# An antibody Fv against a Leptospira O-methyltransferase domain protein

The target, an O-methyltransferase domain protein from Leptospira: MFFLDADKESYPNYYPLILKLLKPGGLLIADNVLWGGSVSDPSHQEPSTIGIRKFNELVYNDPLVDVSLVPIADGVSLVRKR

The starting Fv: VH: DVKLVESGGGLVKPGGSLKLSCAASGFTSNDGYMSWVRQTPEKRLEWVAIIKWDGSRKYYSDSVKGRFTISRDNAKNTLYLQMSSLKSEDTAMYYCTRWMTDDETGRKENYWGQGTSVTVSS VL: DIQMTQSPASLSASVGETVTITCRASGNIYEKLAWYQQKQGKSPQLLVYNADILYDGVPSRFSGSGSGTQYSLKINSLQPEDFGSYYCQHLNLRSSTFGGGTKLEIK

The predicted pose of the binder on its target:
Amino acid sequence: MFFLDADKESYPNYYPLILKLLKPGGLLIADNVLWGGSVSDPSHQEPSTIGIRKFNELVYNDPLVDVSLVPIADGVSLVRKR
Amino acid sequence: DVKLVESGGGLVKPGGSLKLSCAASGFTSNDGYMSWVRQTPEKRLEWVAIIKWDGSRKYYSDSVKGRFTISRDNAKNTLYLQMSSLKSEDTAMYYCTRWMTDDETGRKENYWGQGTSVTVSS
Amino acid sequence: DIQMTQSPASLSASVGETVTITCRASGNIYEKLAWYQQKQGKSPQLLVYNADILYDGVPSRFSGSGSGTQYSLKINSLQPEDFGSYYCQHLNLRSSTFGGGTKLEIK
Repeated sequence: MFFLDADKESYPNYYPLILKLLKPGGLLIADNVLWGGSVSDPSHQEPSTIGIRKFNELVYNDPLVDVSLVPIADGVSLVRKR
Repeated sequence: DVKLVESGGGLVKPGGSLKLSCAASGFTSNDGYMSWVRQTPEKRLEWVAIIKWDGSRKYYSDSVKGRFTISRDNAKNTLYLQMSSLKSEDTAMYYCTRWMTDDETGRKENYWGQGTSVTVSS
Repeated sequence: DIQMTQSPASLSASVGETVTITCRASGNIYEKLAWYQQKQGKSPQLLVYNADILYDGVPSRFSGSGSGTQYSLKINSLQPEDFGSYYCQHLNLRSSTFGGGTKLEIK
């Protein structure tokens, strides 16, 4: 299990590295993936918001993982390496 | 043994329709994605469409969006590609393909069928 | 959409040589890349996924590498069965593009 709660700008760069560390069936827990609603508003262009958007895009479009978004606080993604 | 077998290809005139099938066997589907990939006469590989096995997510390449529909029948373990408004540039060998994870070993598996040929010509 | 530029388009080599095929992505693909081999008259078969993970059953003389926008497939000590075509693919559910292919021929 890997818990991601770091600088949001770098989430996309951490993703491929975390996948190499996870065993098959391993779980990544990523915190703050909704970022106070800013990720859905294209007028927000802060580096942290851009980082979270890219991370969400990577995970959601990865054919080799299962993803669930849990809508608590600023959002938590549960990512299972397949 | 996992096996994917495409069928339904043939010769069709521009503007025509054709429905491709991909019969899958050797696995119990629970999750994942299946897709259609085509290979042109020039040997280029082009992604066509993808569907989550539970039907909840479907995506199409821009070249086929609005003309092709991907679907599945879980009772028959079969993937479909309904093609309409066919153009000469749709001429290709059509493959179905799938990523899987072996539940016991956790290893990734990737499967391709043998292909079915589609020719769109006057 | 991410475009994949594969080079060279064709390559001649002898058994026992080492060759490298490259793929450049038009943007960062975060190592979400696969390599396939296609022999004449057959469907493509997976060699490498997630840039550097060797598919089970593929000989260890094959290896993948790269990050960001630049990726490579290396084949050490070519064998007769390695001649054929090779393709890279961006692994993405919405925009899964392939490179143009590399035909590897015996010299």

The site joins a helical surface on the target (P12, N13, P16, L19, K20, K54, L58, Y60, N61) to a loop (D62, P63, L64) and the last residue, R82. Antibody residues are always marked heavy or light, and unmarked residues belong to the target. Numbering runs sequentially along each chain, without an antibody scheme. All structures and binding effects here are computed, not measured.

## The surface around K20, L64 and R82

Design 1 grafts Y to R at light 49 and D to Y at light 52 onto the starting Fv, and its predicted grip loosens. Light Y49, a framework residue, rests on L64, while light D52 in CDR-L2 forms a salt bridge with K20. The variant cannot be placed reliably, so its new contacts are unknown. The start remains the running best.

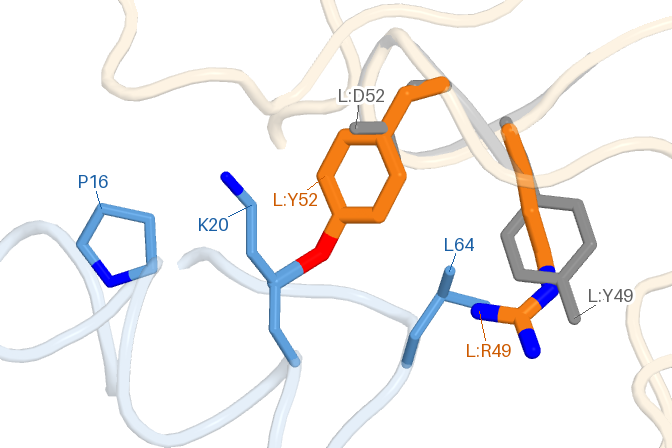
Light Y to R at 49 and D to Y at 52 near P16, K20 and L64, with old side chains gray, new ones orange and target residues blue. Each close-up shows one of several predicted models, with close polar atoms joined by dashes; the discussion ignores those that don't recur across predictions.

Design 2 combines R to E at heavy 107, K to F at heavy 108 and Y to R at light 49, and the computed verdict is detrimental. In CDR-H3, heavy 107 makes no lasting contact either way. Heavy K108 hydrogen-bonds to the backbones of L64 and R82, whereas the phenylalanine packs against both residues. Light R49 leaves L64 and sits near K81, so repulsion may contribute.

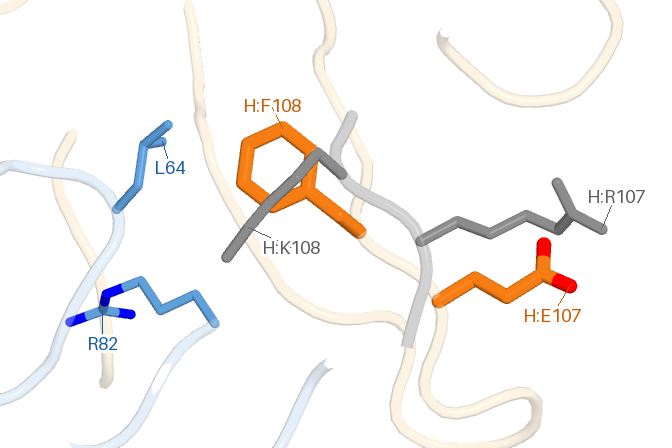
Heavy K to F at 108 and R to E at 107, with L64 and R82.

Design 3 makes K to F at heavy 108, D to Y at light 52 and Y to L at light 55, and the predicted consequence is preserved binding. Heavy F108 again lies against L64 and R82, light Y52 trades the K20 salt bridge for packing, and light 55 stays out of steady contact. New packing may roughly repay the lost polar bonds.

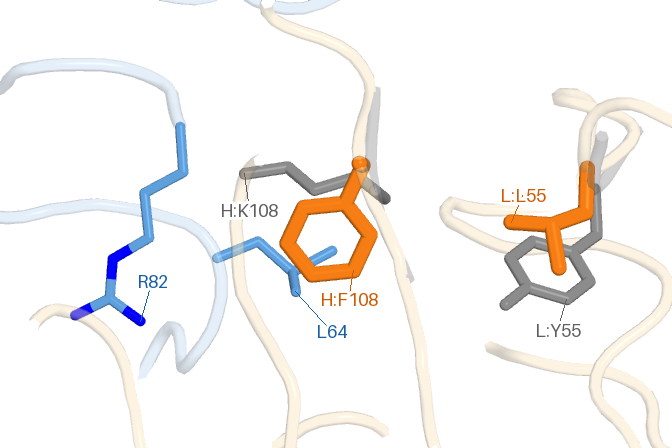
Heavy K to F at 108 and light Y to L at 55, with L64 and R82.

Design 4, T to Q at heavy 101 with L to D at light 91, is expected to weaken binding greatly. Heavy T101 in CDR-H3 touches R82, and light L91 in CDR-L3 covers P63. No dependable complex emerges. A carboxylate against a proline ring is a plausible cost, but the two edits cannot be separated.

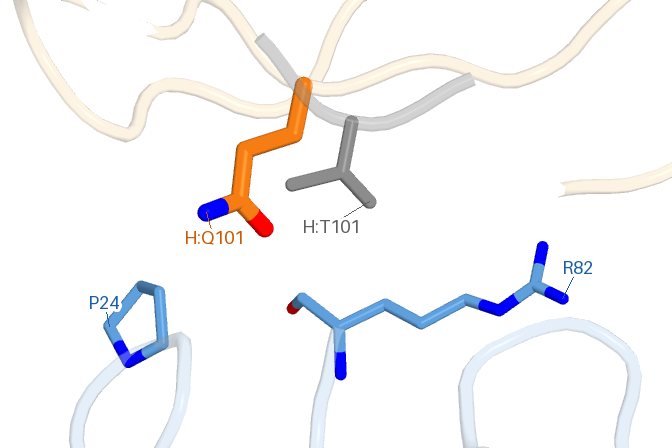
Heavy T to Q at 101, with P24 and R82.

## The helix carrying P16 and K20

Design 5 puts E to K at light 31 into CDR-L1 and leaves the modelled grip about the same. Both side chains lean on P16, but a salt bridge to K20 becomes a meeting of like charges. That the reversal is tolerated suggests this bridge contributes little.

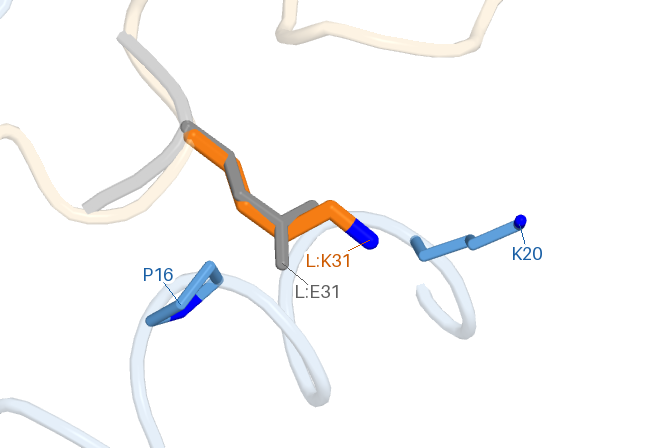
Light E to K at 31, with P16 and K20.

For design 6, Y to M at heavy 59 and D to W at light 52, the computed verdict is inconsequential. Heavy 59 in CDR-H2 loses a glancing contact with Y60, and light W52 lies against K20 in place of the salt bridge. Heavy Y33 reaches P63 and heavy R57 bonds to N61, with no net benefit.

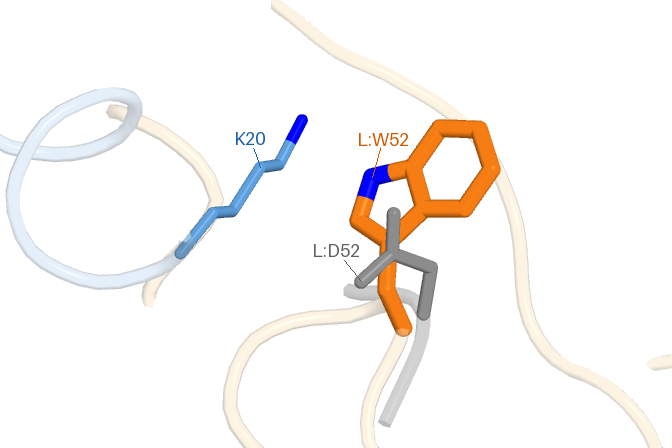
Light D to W at 52, beside K20.

## The stretch from Y60 to L64 and its flanks

Design 7 changes L to P at light 91, and the predicted consequence is weakened binding. The leucine packs against P63, while the variant has no trustworthy placement. Proline offers less reach and constrains the backbone, either of which could disturb CDR-L3.

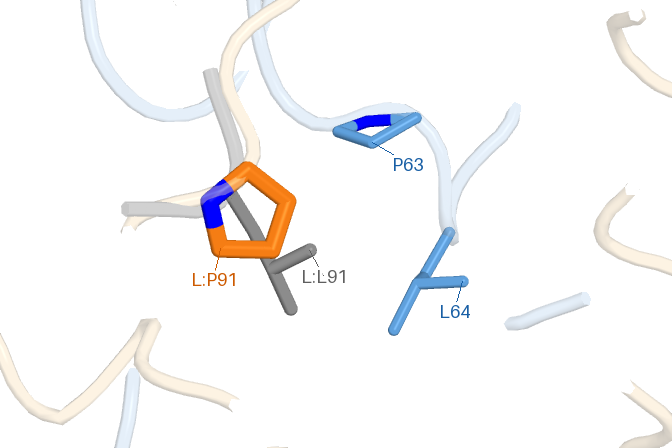
Light L to P at 91, with P63 and L64.

Design 8, with R to L at heavy 57, T to E at heavy 101 and L to H at light 93, is expected to weaken binding severely. Heavy R57 lies along Y60 and bonds to its backbone, and heavy T101 touches R82. Light L93 spans N61, D62 and P63, with a main-chain hydrogen bond to N61. The variant's arrangement is unresolved, and any of these edits could be responsible.

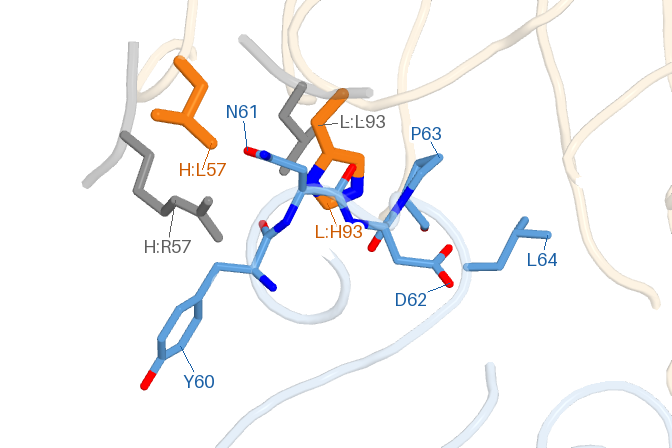
Light L to H at 93 and heavy R to L at 57, with Y60 through L64.

Design 9 grafts on W to L at heavy 99, K to Q at heavy 108 and K to N at light 32, and the predicted grip loosens sharply. Heavy W99 covers L64, heavy K108 supplies its backbone bonds, and light K32 pairs with D62. Lost hydrophobic area and a lost charge pair are reasonable suspects, though there is no reliable structure to check them against.

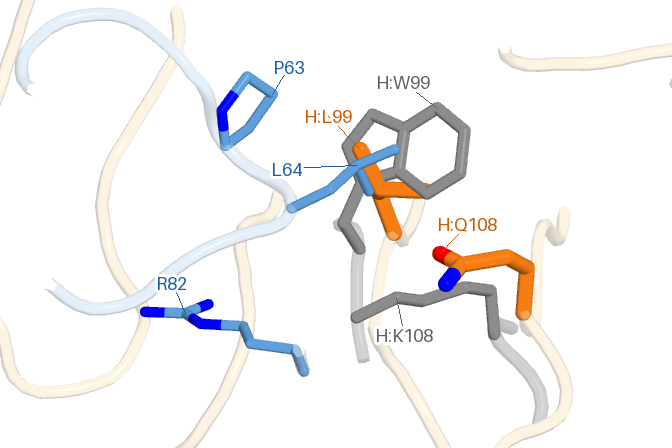
Heavy K to Q at 108 and W to L at 99, with P63, L64 and R82.

Design 10 isolates D to Y at light 52, and the computed verdict is neutral. The ring packs against K20 where the aspartate pairs with its charge. Lysine has both a charged tip and a hydrocarbon stem, which may be why either partner serves. The start is still the running best.

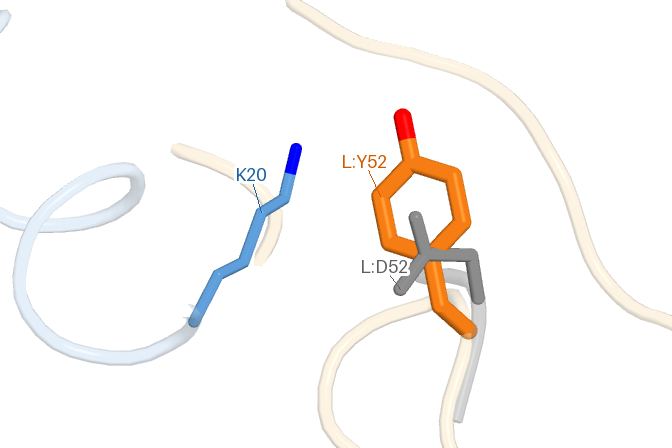
Light D to Y at 52, beside K20.

## CDR-H3 and its neighbors at R82

Design 11 changes K to L at heavy 108, and the predicted consequence is strengthened binding. Leucine gives up the backbone hydrogen bonds, but packs against L64 and R82 and removes a positive charge beside R82. Heavy Y33 gains P63 as heavy T101 eases off R82. Nonpolar packing without repulsion probably explains the gain, although the earlier phenylalanine designs show it is no guarantee alongside other edits. This becomes the running best.

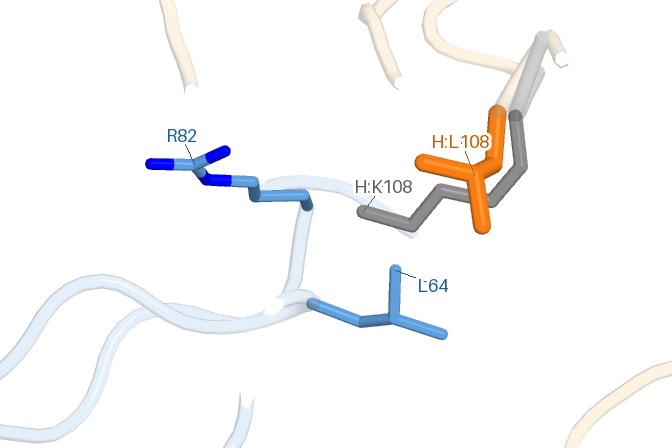
Heavy K to L at 108, with L64 and R82.

Design 12, Y to R at heavy 59 and T to S at heavy 101, is expected to leave binding as it is. Old and new side chains only graze Y60 and R82, respectively, which fits the indifference. Light R94 stops packing against N61, and neither edit is kept.

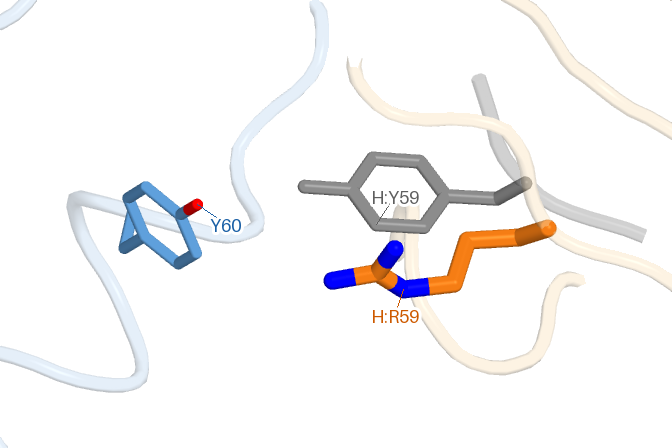
Heavy Y to R at 59, beside Y60.

Design 13 grafts L to F at heavy 108, Y to R at light 49 and D to Y at light 52 onto the running best and improves its modelled grip. Heavy F108 keeps the packing on L64 and R82. Light R49 holds on to L64 and bonds to the R82 backbone, while light Y52 exchanges the salt bridge for packing and a backbone bond at K20. Heavy T101 gains a hydrogen bond to R82, and light L93 slips off D62.

All three edits carry forward. Each pair of these residues appears without benefit in designs 1 to 3, so they may depend on one another, though the extra edits in designs 2 and 3 blur that comparison.

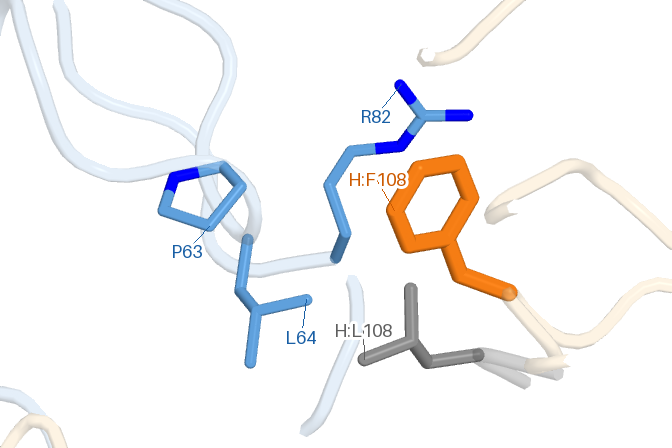
Heavy L to F at 108, with P63, L64 and R82, the old binder laid onto the new pose.

## Y60, N61 and the helical face

For design 14, R to W at heavy 57, N to Y at light 28 and E to Y at light 31, the computed verdict is strongly detrimental. In the running best, heavy R57 bonds to both N61 and the Y60 backbone, light N28 brushes N13, and light E31 meets P16 and K20. The variant finds no convincing fit. Three bulky rings may crowd the site, or the arginine's bonds may be missed.

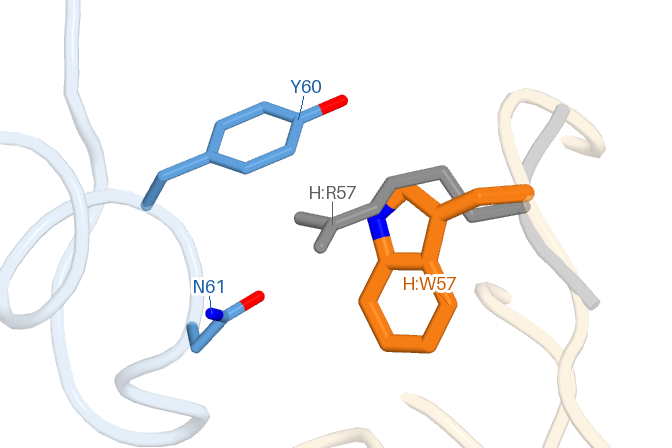
Heavy R to W at 57, with Y60 and N61, the variant laid onto the earlier design's pose.

Design 15 makes R to E at heavy 57, Y to F at light 30 and E to D at light 31, and the predicted consequence is weakened binding. Heavy E57 lets go of Y60 and N61. Light F30 keeps P12, K54 and L58 and adds P16, while the shorter light D31 retains P16 but loses the K20 bridge. Light K32 also trades its D62 salt bridge for a bond to the L58 backbone. The polar losses seem likelier causes than the ring change.

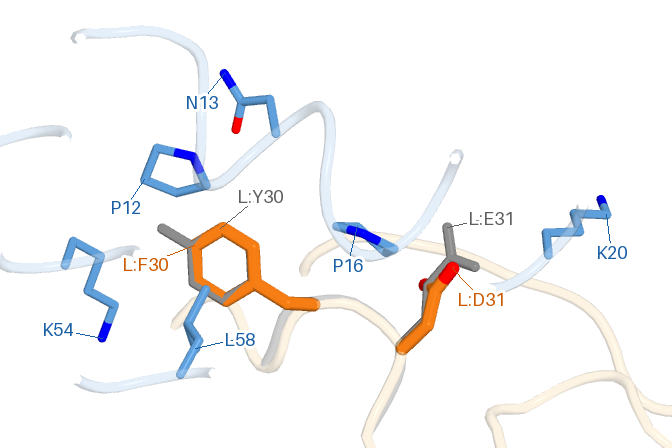
Light Y to F at 30 and E to D at 31, with P12, N13, P16, K20, K54 and L58.

Design 16, T to E at heavy 101 and L to I at light 93, is expected to weaken binding greatly. Heavy T101 bonds to R82, and light L93 sits on N61 and P63. Glutamate looks attractive near arginine, but it may be too long, and isoleucine's branching could strain the main-chain bond to N61. With no credible model of the complex, both ideas remain guesses.

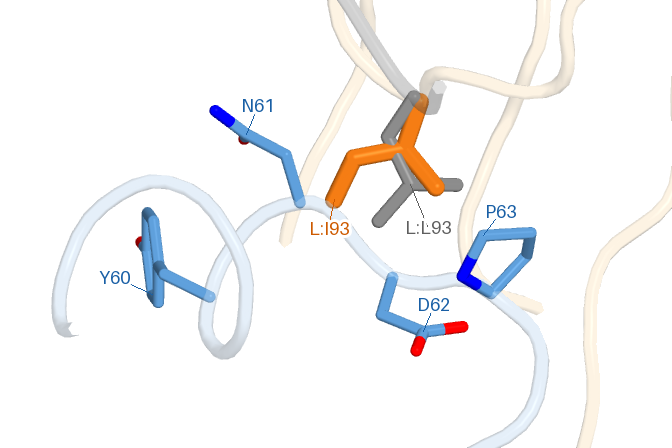
Light L to I at 93, with Y60 through P63, the variant laid onto the earlier design's pose.

## The rim around K81 and R82

Design 17 adds G to E at heavy 55 and I to T at light 53, and the predicted grip improves. Heavy 55 in CDR-H2 has no stable contact before or after, and light 53 in CDR-L2 loses a faint touch on K81. Light L93 regains D62, but the contacts do not really explain the gain. Both edits join the running best.

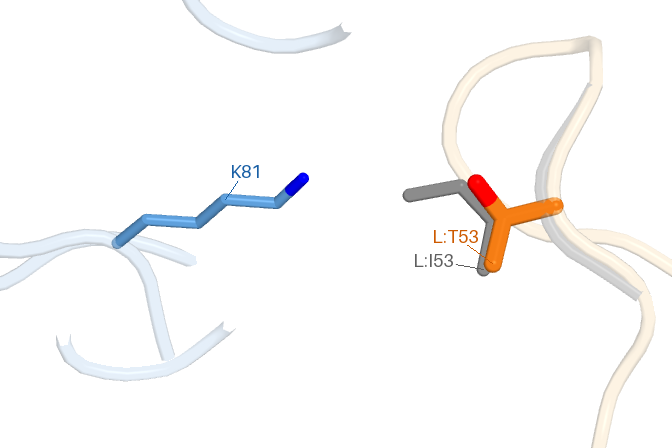
Light I to T at 53, beside K81.

For design 18, F to L at heavy 108 and R to Y at light 49, the computed verdict is detrimental. Heavy L108 still packs against L64 and R82, but light Y49 only skims L64, where the arginine packs against it. The bonds from heavy R57 to N61 and from heavy T101 to R82 disappear. Heavy F108 and light R49 may together help seat the Fv, and both stay.

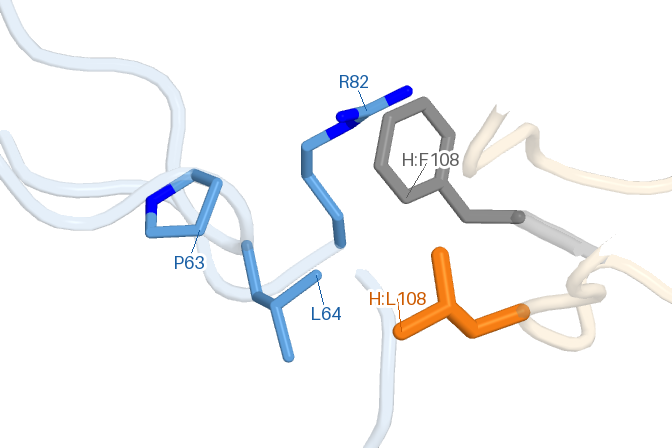
Heavy F to L at 108, with P63, L64 and R82.

## The whole interface

The best overall is design 17, predicted to bind far better than the start and with a confidently modelled interface. It carries G to E at heavy 55, K to F at heavy 108, Y to R at light 49, D to Y at light 52 and I to T at light 53.

Its sequence: VH: DVKLVESGGGLVKPGGSLKLSCAASGFTSNDGYMSWVRQTPEKRLEWVAIIKWDESRKYYSDSVKGRFTISRDNAKNTLYLQMSSLKSEDTAMYYCTRWMTDDETGRFENYWGQGTSVTVSS VL: DIQMTQSPASLSASVGETVTITCRASGNIYEKLAWYQQKQGKSPQLLVRNAYTLYDGVPSRFSGSGSGTQYSLKINSLQPEDFGSYYCQHLNLRSSTFGGGTKLEIK

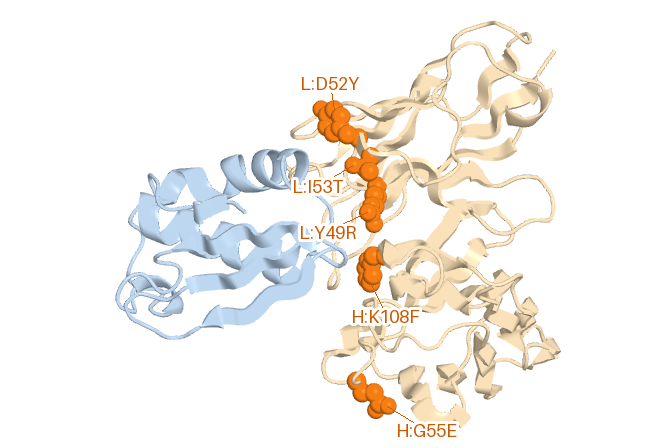
The whole final complex, with the target pale blue, the binder pale orange and side chains that differ from the start as orange spheres.

The predictions favor nonpolar cover over P63 and L64: leucines at light 91 and 93, and aromatics at heavy 33 and 99. At heavy 108 they favor a hydrophobic side chain over lysine, either leucine alone or phenylalanine together with light R49 and light Y52. Polar contacts surround this core in the final model. Heavy R57 and light R94 bond to N61, light K32 pairs with D62, and heavy D31 and heavy T101 engage R82. An aromatic at light 30 covers the helical face.

The K20 edge is more forgiving, accepting either charge at light 31 and an acid or aromatic at light 52. The predictions disfavor proline at light 91. They also argue for keeping both CDR-L3 leucines, arginine at heavy 57, tryptophan at heavy 99, lysine at light 32 and a small hydroxyl side chain at heavy 101, although that evidence comes largely from edits made in combination.